A nanobody against an AbfB domain-containing protein from Actinoplanes

A phenylalanine is the only aromatic residue in this binding site. Around it lie valines, alanines, prolines and other mostly nonpolar residues, spread over strands and loops. The site belongs to an AbfB domain-containing protein from Actinoplanes, and the binder is a nanobody of 116 residues.

Target sequence, possibly one domain of the protein: MSLSSANAAGRYVTAPGGYVLLTAVGPDDPVAARRQATFQVVAGLNDRTCFSFRSADGRYLRHASWRLRLNPSDGSALFRGDATFCPQAGQPAGSVLLESSNYPGWFLRHRGDELWVDQFDGSPGFRADGSFLVRPALAD

Starting nanobody: EVKLVESGGGLVQPGGSLRLSCAASGSISSFFSMGWYRQTPGKQRDLVADIFSNGNTNYGDSVKGRFTISRDNTKNTVYLQMNSLKPEDTAVYYCYGLSFSGNQYWGQGTQVTVSS

Computed backbone of the complex, before any changes:
């Protein structure tokens, strides 16, 4: 599966290195670029009713110092909490907000092209930046 | 391929109740969310309610407090309990599901008519 921004059309959650970015990715891009936007959803490492996002090479999306990263698990409780996200209804309908499991009230959102976990401030702008669409994988 | 089949629609008087069911041909545990949209002629489908795999729910403003969404994983079924029905609730109600693979599924719709 892949995650696209609900308010920035054609832009996907990608991990070209250790940091996660919101970048334009399309079907004509190289396989490597499309794979950087491709994740497997698994049962949340910290909470089985929530989710973790695993790359093909076994690394996980996780926040650290509030910035979203792609890192291998170190087996710690902190890592499991950082890598677990709990879904809530996004805006528009059919989109999802992703709440941090270890920091309730803090949500994945984009700041321009960067992905951060920030405390929800109640504004429509925050909700728009934090809303993602679950889409088919861009690559195998 | 997963199919969604709605049932429980019909004609009801204002203030009445109906219970909609959406049966999935596959396991609903493969869905990130499931829910209900409704549509009146000439308008877009509006969210009525949805339920996420973690049990969190979301309701449209016009139905909060009157409608309740629930799911039964053992029966692969999602329910919409509609109470205190009003004429403005008259619509075709569609079950939908969003899979973990990112696919959207829609039922064929069931008519709900609220009239005196």
């Amino acid at each position: 599966m892949s995650l696209s921004s609900a308010n920035a059309a054609g832009r996907y959650v990608t991990a070209p290195g250790g940091y996660v970015l919101l970048t334009a990715v399309g079907p004509d891009d190289p396989v490597a670029a499309r794979r950087q936007a491709t994740f497997q959803v698994v049962a949340g490492l910290n909470d089985r009713t929530c989710f973790s996002f695993r790359s093909a090479d076994g690394r996980y999306l996780r926040h650290a110092s509030w910035r979203l990263r792609l890192n291998p698990s170190d087996g710690s409780a902190l890592f499991r909490g950082d890598a677990t996200f709990c879904p809530q209804a996004g805006q528009p309908a059919g989109s999802v907000l992703l709440e941090s499991s270890n920091y309730p009230g803090w949500f994945l959102r984009h700041r321009g092209d960067e992905l951060w976990v920030d405390q929800f401030d109640g504004s429509p702008g925050f909700r728009a930046d934090g809303s993602f669409l679950v889409r088919p994988a861009l690559a195998d | 391929e997963v199919k969604l089949v709605e049932s429980g629609g019909g004609l009801v008087q204002p203030g009445g109740s109906l219970r909609l069911s959406c049966a999935a041909s596959g396991s609903i545990s493969s869905f990130f969310s499931m829910g209900w949209y409704r549509q009146t002629p000439g308008k877009q489908r509006d969210l009525v309610a949805d339920i996420f795999s973690n049990g969190n729910t979301n309701y449209g403003d016009s139905v909060k407090g009157r409608f309740t969404i629930s799911r039964d994983n053992t029966k692969n079924t999602v329910y919409l309990q509609m109470n205190s029905l009003k004429p403005e609730d008259t619509a075709v109600y569609y079950c939908y599901g969003l899979s973990f693979s990112g696919n959207q599924y829609w039922g064929q719709g069931t008519q709900v008519t609220v009239s005196s």

Nothing here is measured: the structures are predictions, and each effect on binding is a computational judgment of the modelled interface. Numbering runs sequentially along each chain and follows no antibody scheme.

The target's phenylalanine, Phe51, meets all three of the nanobody's binding loops, through Phe32 in CDR1, Ser53 in CDR2 and Phe100 in CDR3. CDR2 also lies along target residues Pro87 to Ala89, and the nanobody's framework residue Leu47 rests on target Ala93. Each design makes one mutation in the incumbent, the best design up to that point, and is compared with it.

The first design carries Gly102Thr in CDR3, where the glycine grazes target Val134, Arg135 and Pro136. Predicted affinity falls. The variant has no reliable bound arrangement, so its contacts cannot be read. A branched side chain may find little room here, or the loop may need the backbone freedom of glycine.

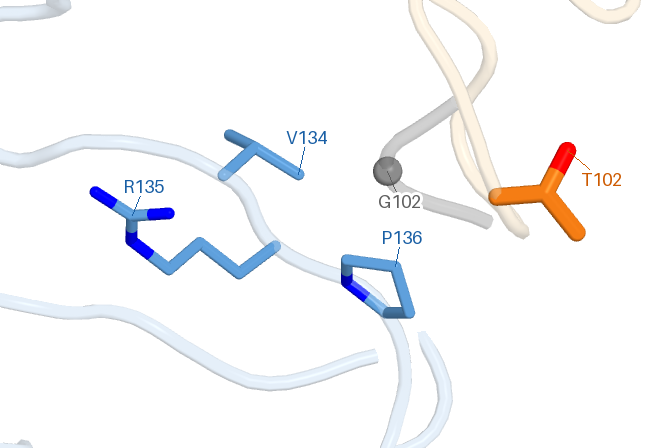
Gly102Thr laid onto the incumbent's pose near target Val134, Arg135 and Pro136, with the old side chain gray, the new one orange and target residues blue. The close-ups each come from a single predicted structure, whose polar contacts are dashed; only those that persist from model to model count as bonds in the text.

Ser101Leu changes the neighboring binder residue, a serine in slight contact with target Met1, Arg135, Pro136 and Ala137. The mutation is predicted to destabilize the complex, and the position of the nanobody becomes uncertain. One inference is that this edge of the site offers no pocket to bury a large hydrophobic group.

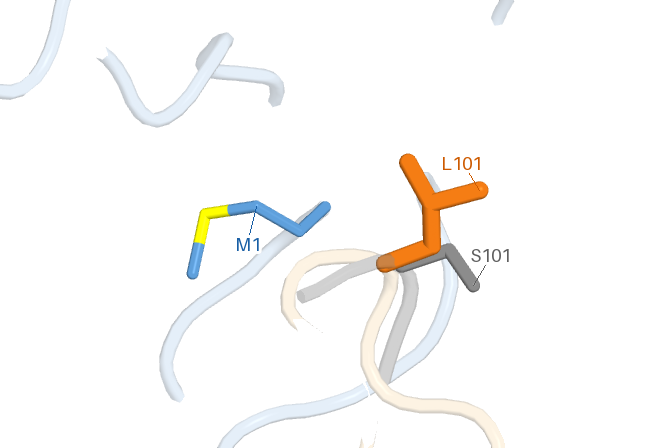
Ser101Leu superimposed on the incumbent's pose, with target Met1.

In CDR2, Ser53Asp replaces a serine that lies against target Phe51. The modelled interaction gets weaker, and no dependable binding geometry emerges. A carboxylate pressed against an aromatic ring would give up water without gaining a charged partner, which may account for the loss.

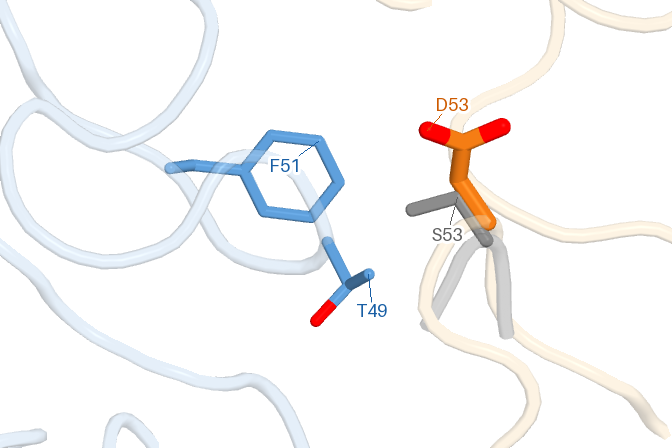
Ser53Asp beside target Thr49 and Phe51.

Gly102Met returns to the binder glycine that skims target Val134 through Pro136. This change is predicted to be damaging, and the docking is again unsettled. Methionine is flexible and unbranched, so the branching of threonine is unlikely to be the whole explanation. The two results suggest that the position is better off without a side chain.

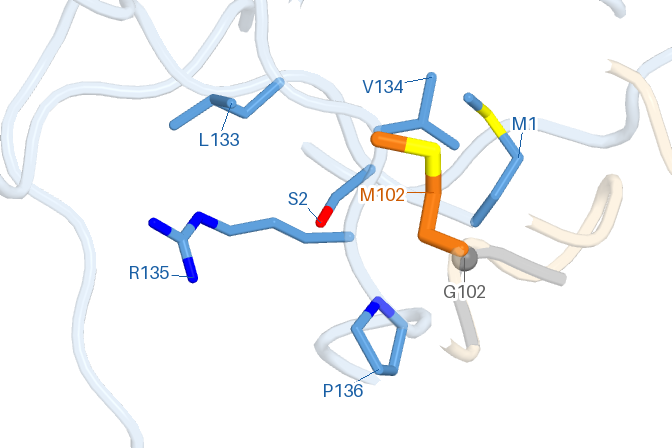
Gly102Met laid onto the incumbent's pose, near target Met1, Ser2 and Leu133 through Pro136.

Asn56Tyr alters a CDR2 asparagine that donates a hydrogen bond to the backbone of target Pro87. Predicted affinity drops, with no trustworthy pose to inspect. The tyrosine hydroxyl sits much farther from the main chain than the asparagine amide does, so it probably cannot serve the same acceptor.

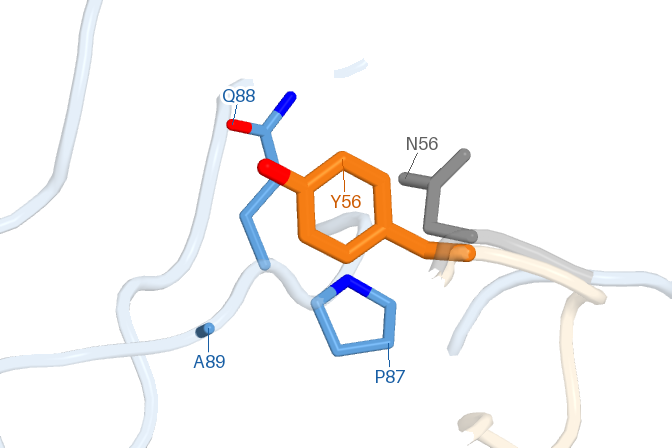
Asn56Tyr superimposed on the incumbent's pose, along target Pro87, Gln88 and Ala89.

Phe52Trp enlarges the CDR2 ring that covers target Pro87, Gln88 and Ala89. The complex is predicted to be less stable, and the variant cannot be placed with confidence. The larger indole may not fit where the phenyl ring does, and it could push the loop away from the target strand. All designs up to this point leave the starting nanobody as the incumbent.

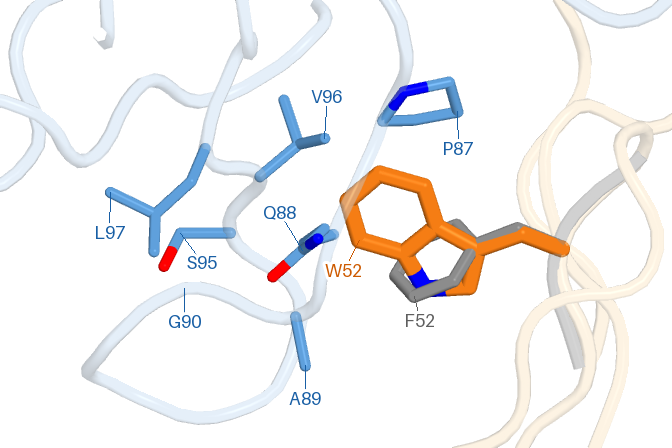
Phe52Trp laid onto the incumbent's pose, near target Pro87 through Gly90 and Ser95 through Leu97.

Ser53Pro makes another change to the binder serine that touches target Phe51. The modelled interaction gets much stronger, and this design becomes the incumbent. Proline keeps the contact with Phe51, while the adjacent binder residue, Asn54, gains a backbone-to-backbone hydrogen bond with target Thr49. The compact, nonpolar ring plausibly suits an aromatic partner better than serine or aspartate does. Proline also restricts its own backbone, which may hold CDR2 in a shape that allows the new bond.

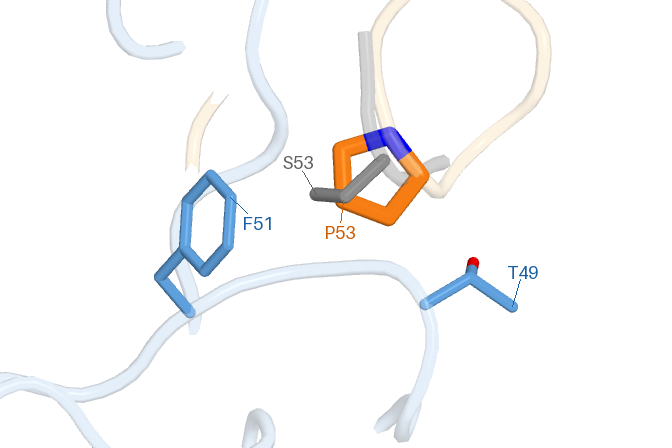
Ser53Pro beside target Thr49 and Phe51.

With Pro53 in place, Leu98His changes a CDR3 leucine that rests on target Val134. Predicted affinity declines. Histidine still touches Val134 and adds a hydrogen bond to its backbone, but the bond between binder Asn54 and target Thr49 disappears. The different side chain may shift the nanobody slightly, so that a bond gained at one end of the site costs a bond at the other.

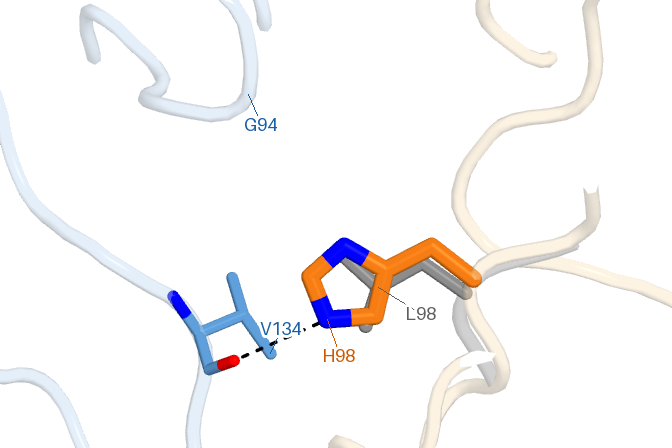
Leu98His with target Gly94 and Val134.

Asn58Val falls at the end of CDR2, where the asparagine contacts target Ala89. The mutation is predicted to destabilize the complex substantially. Valine touches the same alanine, so the contacts do not explain the loss.

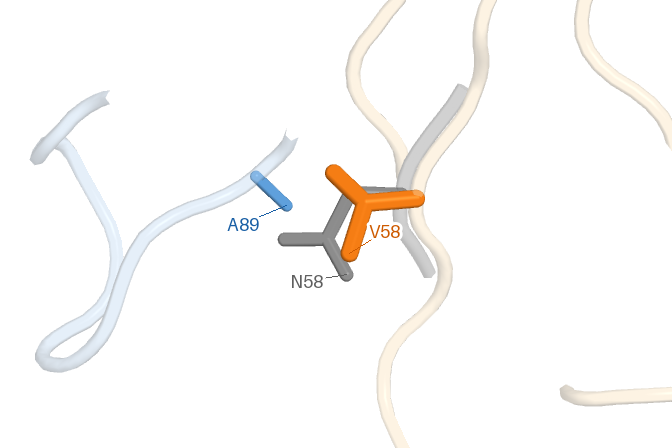
Asn58Val next to target Ala89.

Phe100Leu replaces the CDR3 ring that lies against target Val41 and Phe51. The change is predicted to be advantageous, and the design takes over as the incumbent, carrying both Pro53 and Leu100. Leucine keeps the same two partners, so the contacts alone do not account for the gain. A smaller, more adaptable hydrophobic group may simply fit them better than a rigid ring.

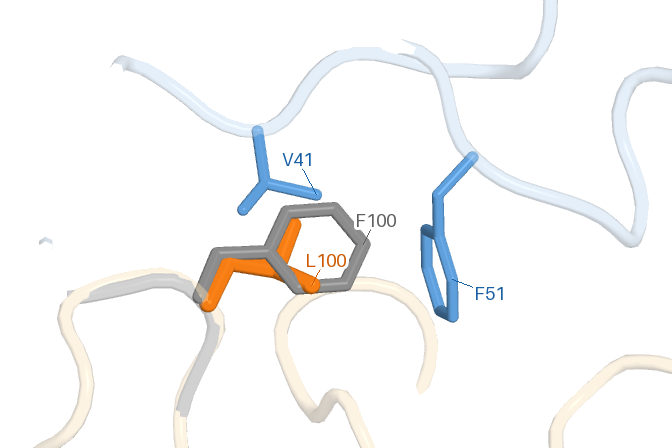
Phe100Leu against target Val41 and Phe51.

Asn54Ile changes a binder residue that touches target Thr49 and Pro87, with one hydrogen bond from its main chain to that of Thr49 and another to the backbone of Pro87. Predicted affinity falls sharply, and the complex no longer has a well-defined arrangement. An isoleucine side chain cannot form hydrogen bonds, and its branching may also disfavor the turn that presents the main chain to Thr49.

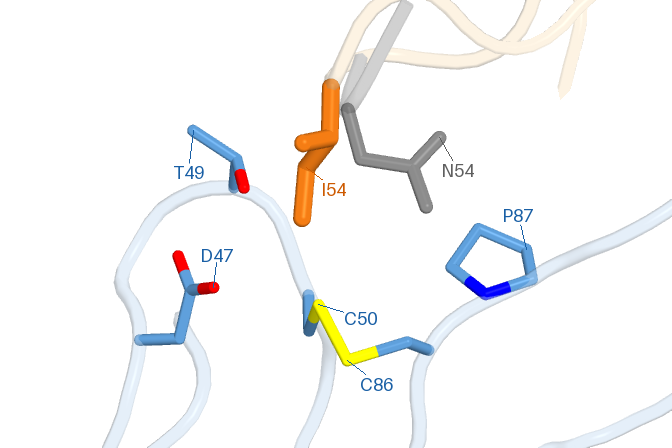
Asn54Ile superimposed on the incumbent's pose, among target Asp47, Thr49, Cys50, Cys86 and Pro87.

Asn58Leu revisits the binder asparagine beside target Ala89. The modelled interaction is far weaker. Leucine retains the Ala89 contact, as valine does, and again the contacts offer no explanation. Since two differently shaped hydrophobic residues fare so poorly, the polar amide may matter, perhaps for solvation or for the structure of CDR2.

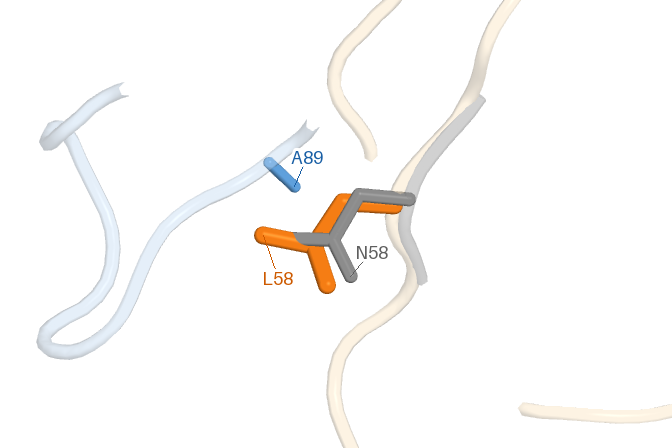
Asn58Leu next to target Ala89.

Ser101Asp puts a negative charge on the CDR3 position that brushes target Met1 and Arg135 through Ala137. It is predicted to be tolerated, with essentially no change, and the incumbent stays. Aspartate makes the same marginal contacts, and no salt bridge to Arg135 appears. Taken with the leucine result, this suggests a largely exposed position that accepts small polar residues.

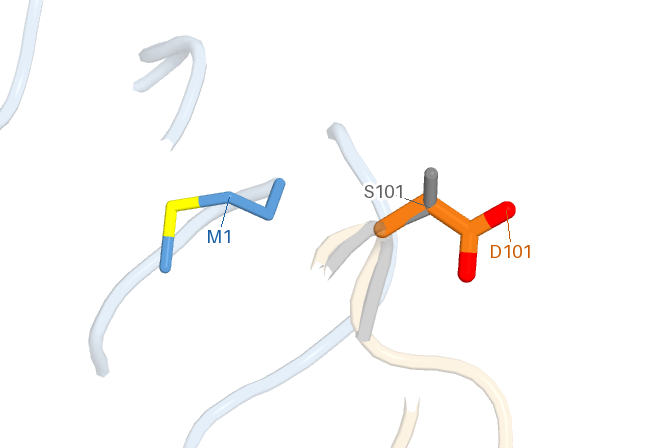
Ser101Asp near target Met1.

Asn56Leu substitutes the binder asparagine that bonds to the backbone of target Pro87. The mutation is predicted to be severely damaging, and it leaves the binding mode unresolved. Leucine is close to asparagine in size and shape but has no donor. Together with the tyrosine result, this points to a need for a hydrogen bond donor of the appropriate reach.

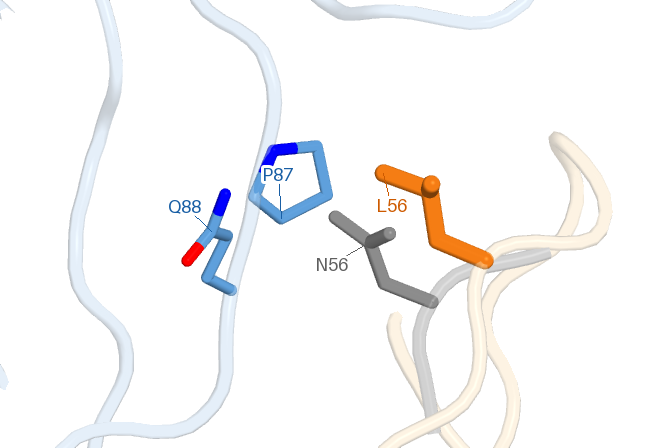
Asn56Leu beside target Pro87 and Gln88.

Pro53Tyr exchanges the binder proline on target Phe51 for an aromatic residue. Predicted affinity drops steeply. Tyrosine touches both Thr49 and Phe51 of the target, and binder Phe32 picks up a contact with target Pro87, but the main-chain bond from binder Asn54 to Thr49 is lost. That bond arrives with proline and leaves with it, supporting the idea that loop shape matters more here than added contact area.

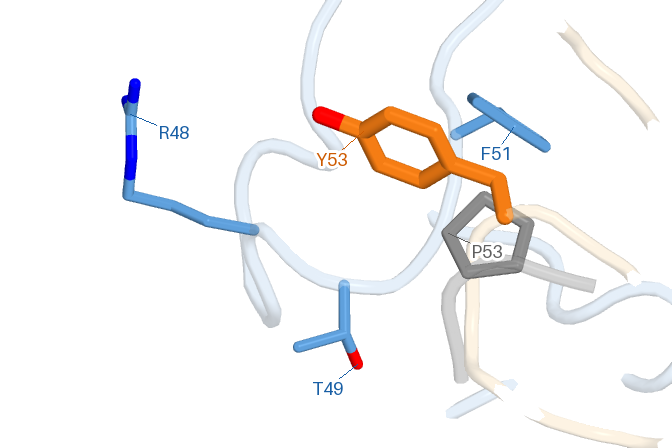
Pro53Tyr with target Arg48, Thr49 and Phe51.

Leu98Phe enlarges the binder leucine whose partner is target Val134. The complex is predicted to be strongly destabilized. The ring reaches target Met1, Arg135 and Pro136 as well as Val134, and binder Pro53 now touches target Thr49, while binder Phe52 loses target Ala89. As with histidine, a ring at position 98 changes contacts over in CDR2, which suggests that it alters how the whole nanobody sits.

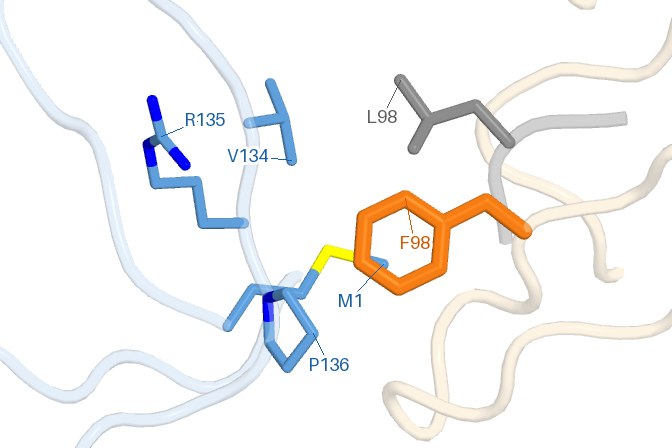
Leu98Phe among target Met1, Val134, Arg135 and Pro136.

Phe32Tyr adds a hydroxyl to the CDR1 ring that nestles among target Phe51, Val96 and Val134. The modelled interaction weakens greatly, and no credible pose remains. In such nonpolar surroundings the hydroxyl probably lacks both room and a hydrogen bond partner.

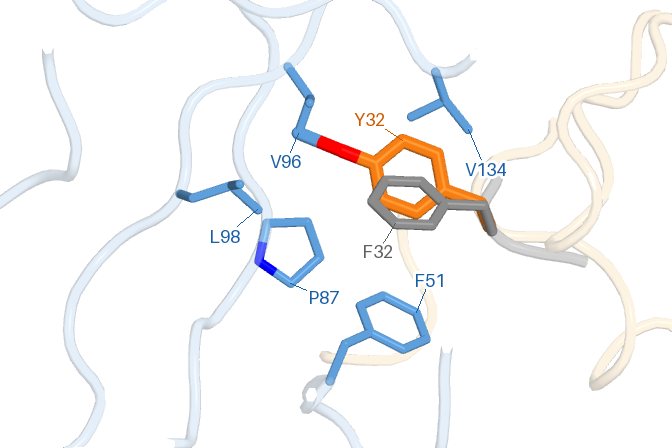
Phe32Tyr laid onto the incumbent's pose, among target Phe51, Pro87, Val96, Leu98 and Val134.

The best design overall carries Ser53Pro and Phe100Leu. It is predicted to bind far better than the starting nanobody, and its interface is modelled with confidence.

Final nanobody: EVKLVESGGGLVQPGGSLRLSCAASGSISSFFSMGWYRQTPGKQRDLVADIFPNGNTNYGDSVKGRFTISRDNTKNTVYLQMNSLKPEDTAVYYCYGLSLSGNQYWGQGTQVTVSS

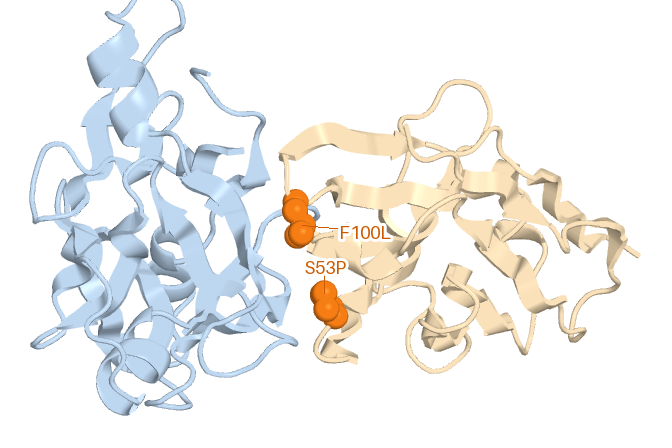
The whole final complex, with the target pale blue, the nanobody pale orange and the side chains that differ from the start as orange spheres.

The predictions favor a binder that covers the target's hydrophobic patch with closely fitting nonpolar side chains. In the nanobody these are Phe32 among target Phe51, Val96 and Val134, Leu100 against target Val41 and Phe51, and Leu98 on target Val134. Binder Phe52 covers target Pro87 through Ala89 and, in the final design, Val96. Framework Leu47 keeps its contact with target Ala93 but is untested.

Beside this patch, the predictions favor a constrained CDR2 that bonds to the target's backbone. Binder Pro53 lies on Phe51, Asn54 bonds to Thr49 and Pro87, and Asn56 provides another donor to Pro87. Binder Asn58 is also preferred, for reasons the contacts leave open. At the rim, the predictions favor a small polar residue at binder position 101 and glycine at 102.

The changes they disfavor are hydrophobic replacements for the three asparagines, a negative charge or a large ring at 53, a hydroxyl on the ring at 32, and histidine or phenylalanine at 98. Added bulk at 52 or 102, or a leucine at 101, also lowers predicted affinity. On this target, a snug fit and well-placed backbone hydrogen bonds are expected to count for more than a larger contact surface.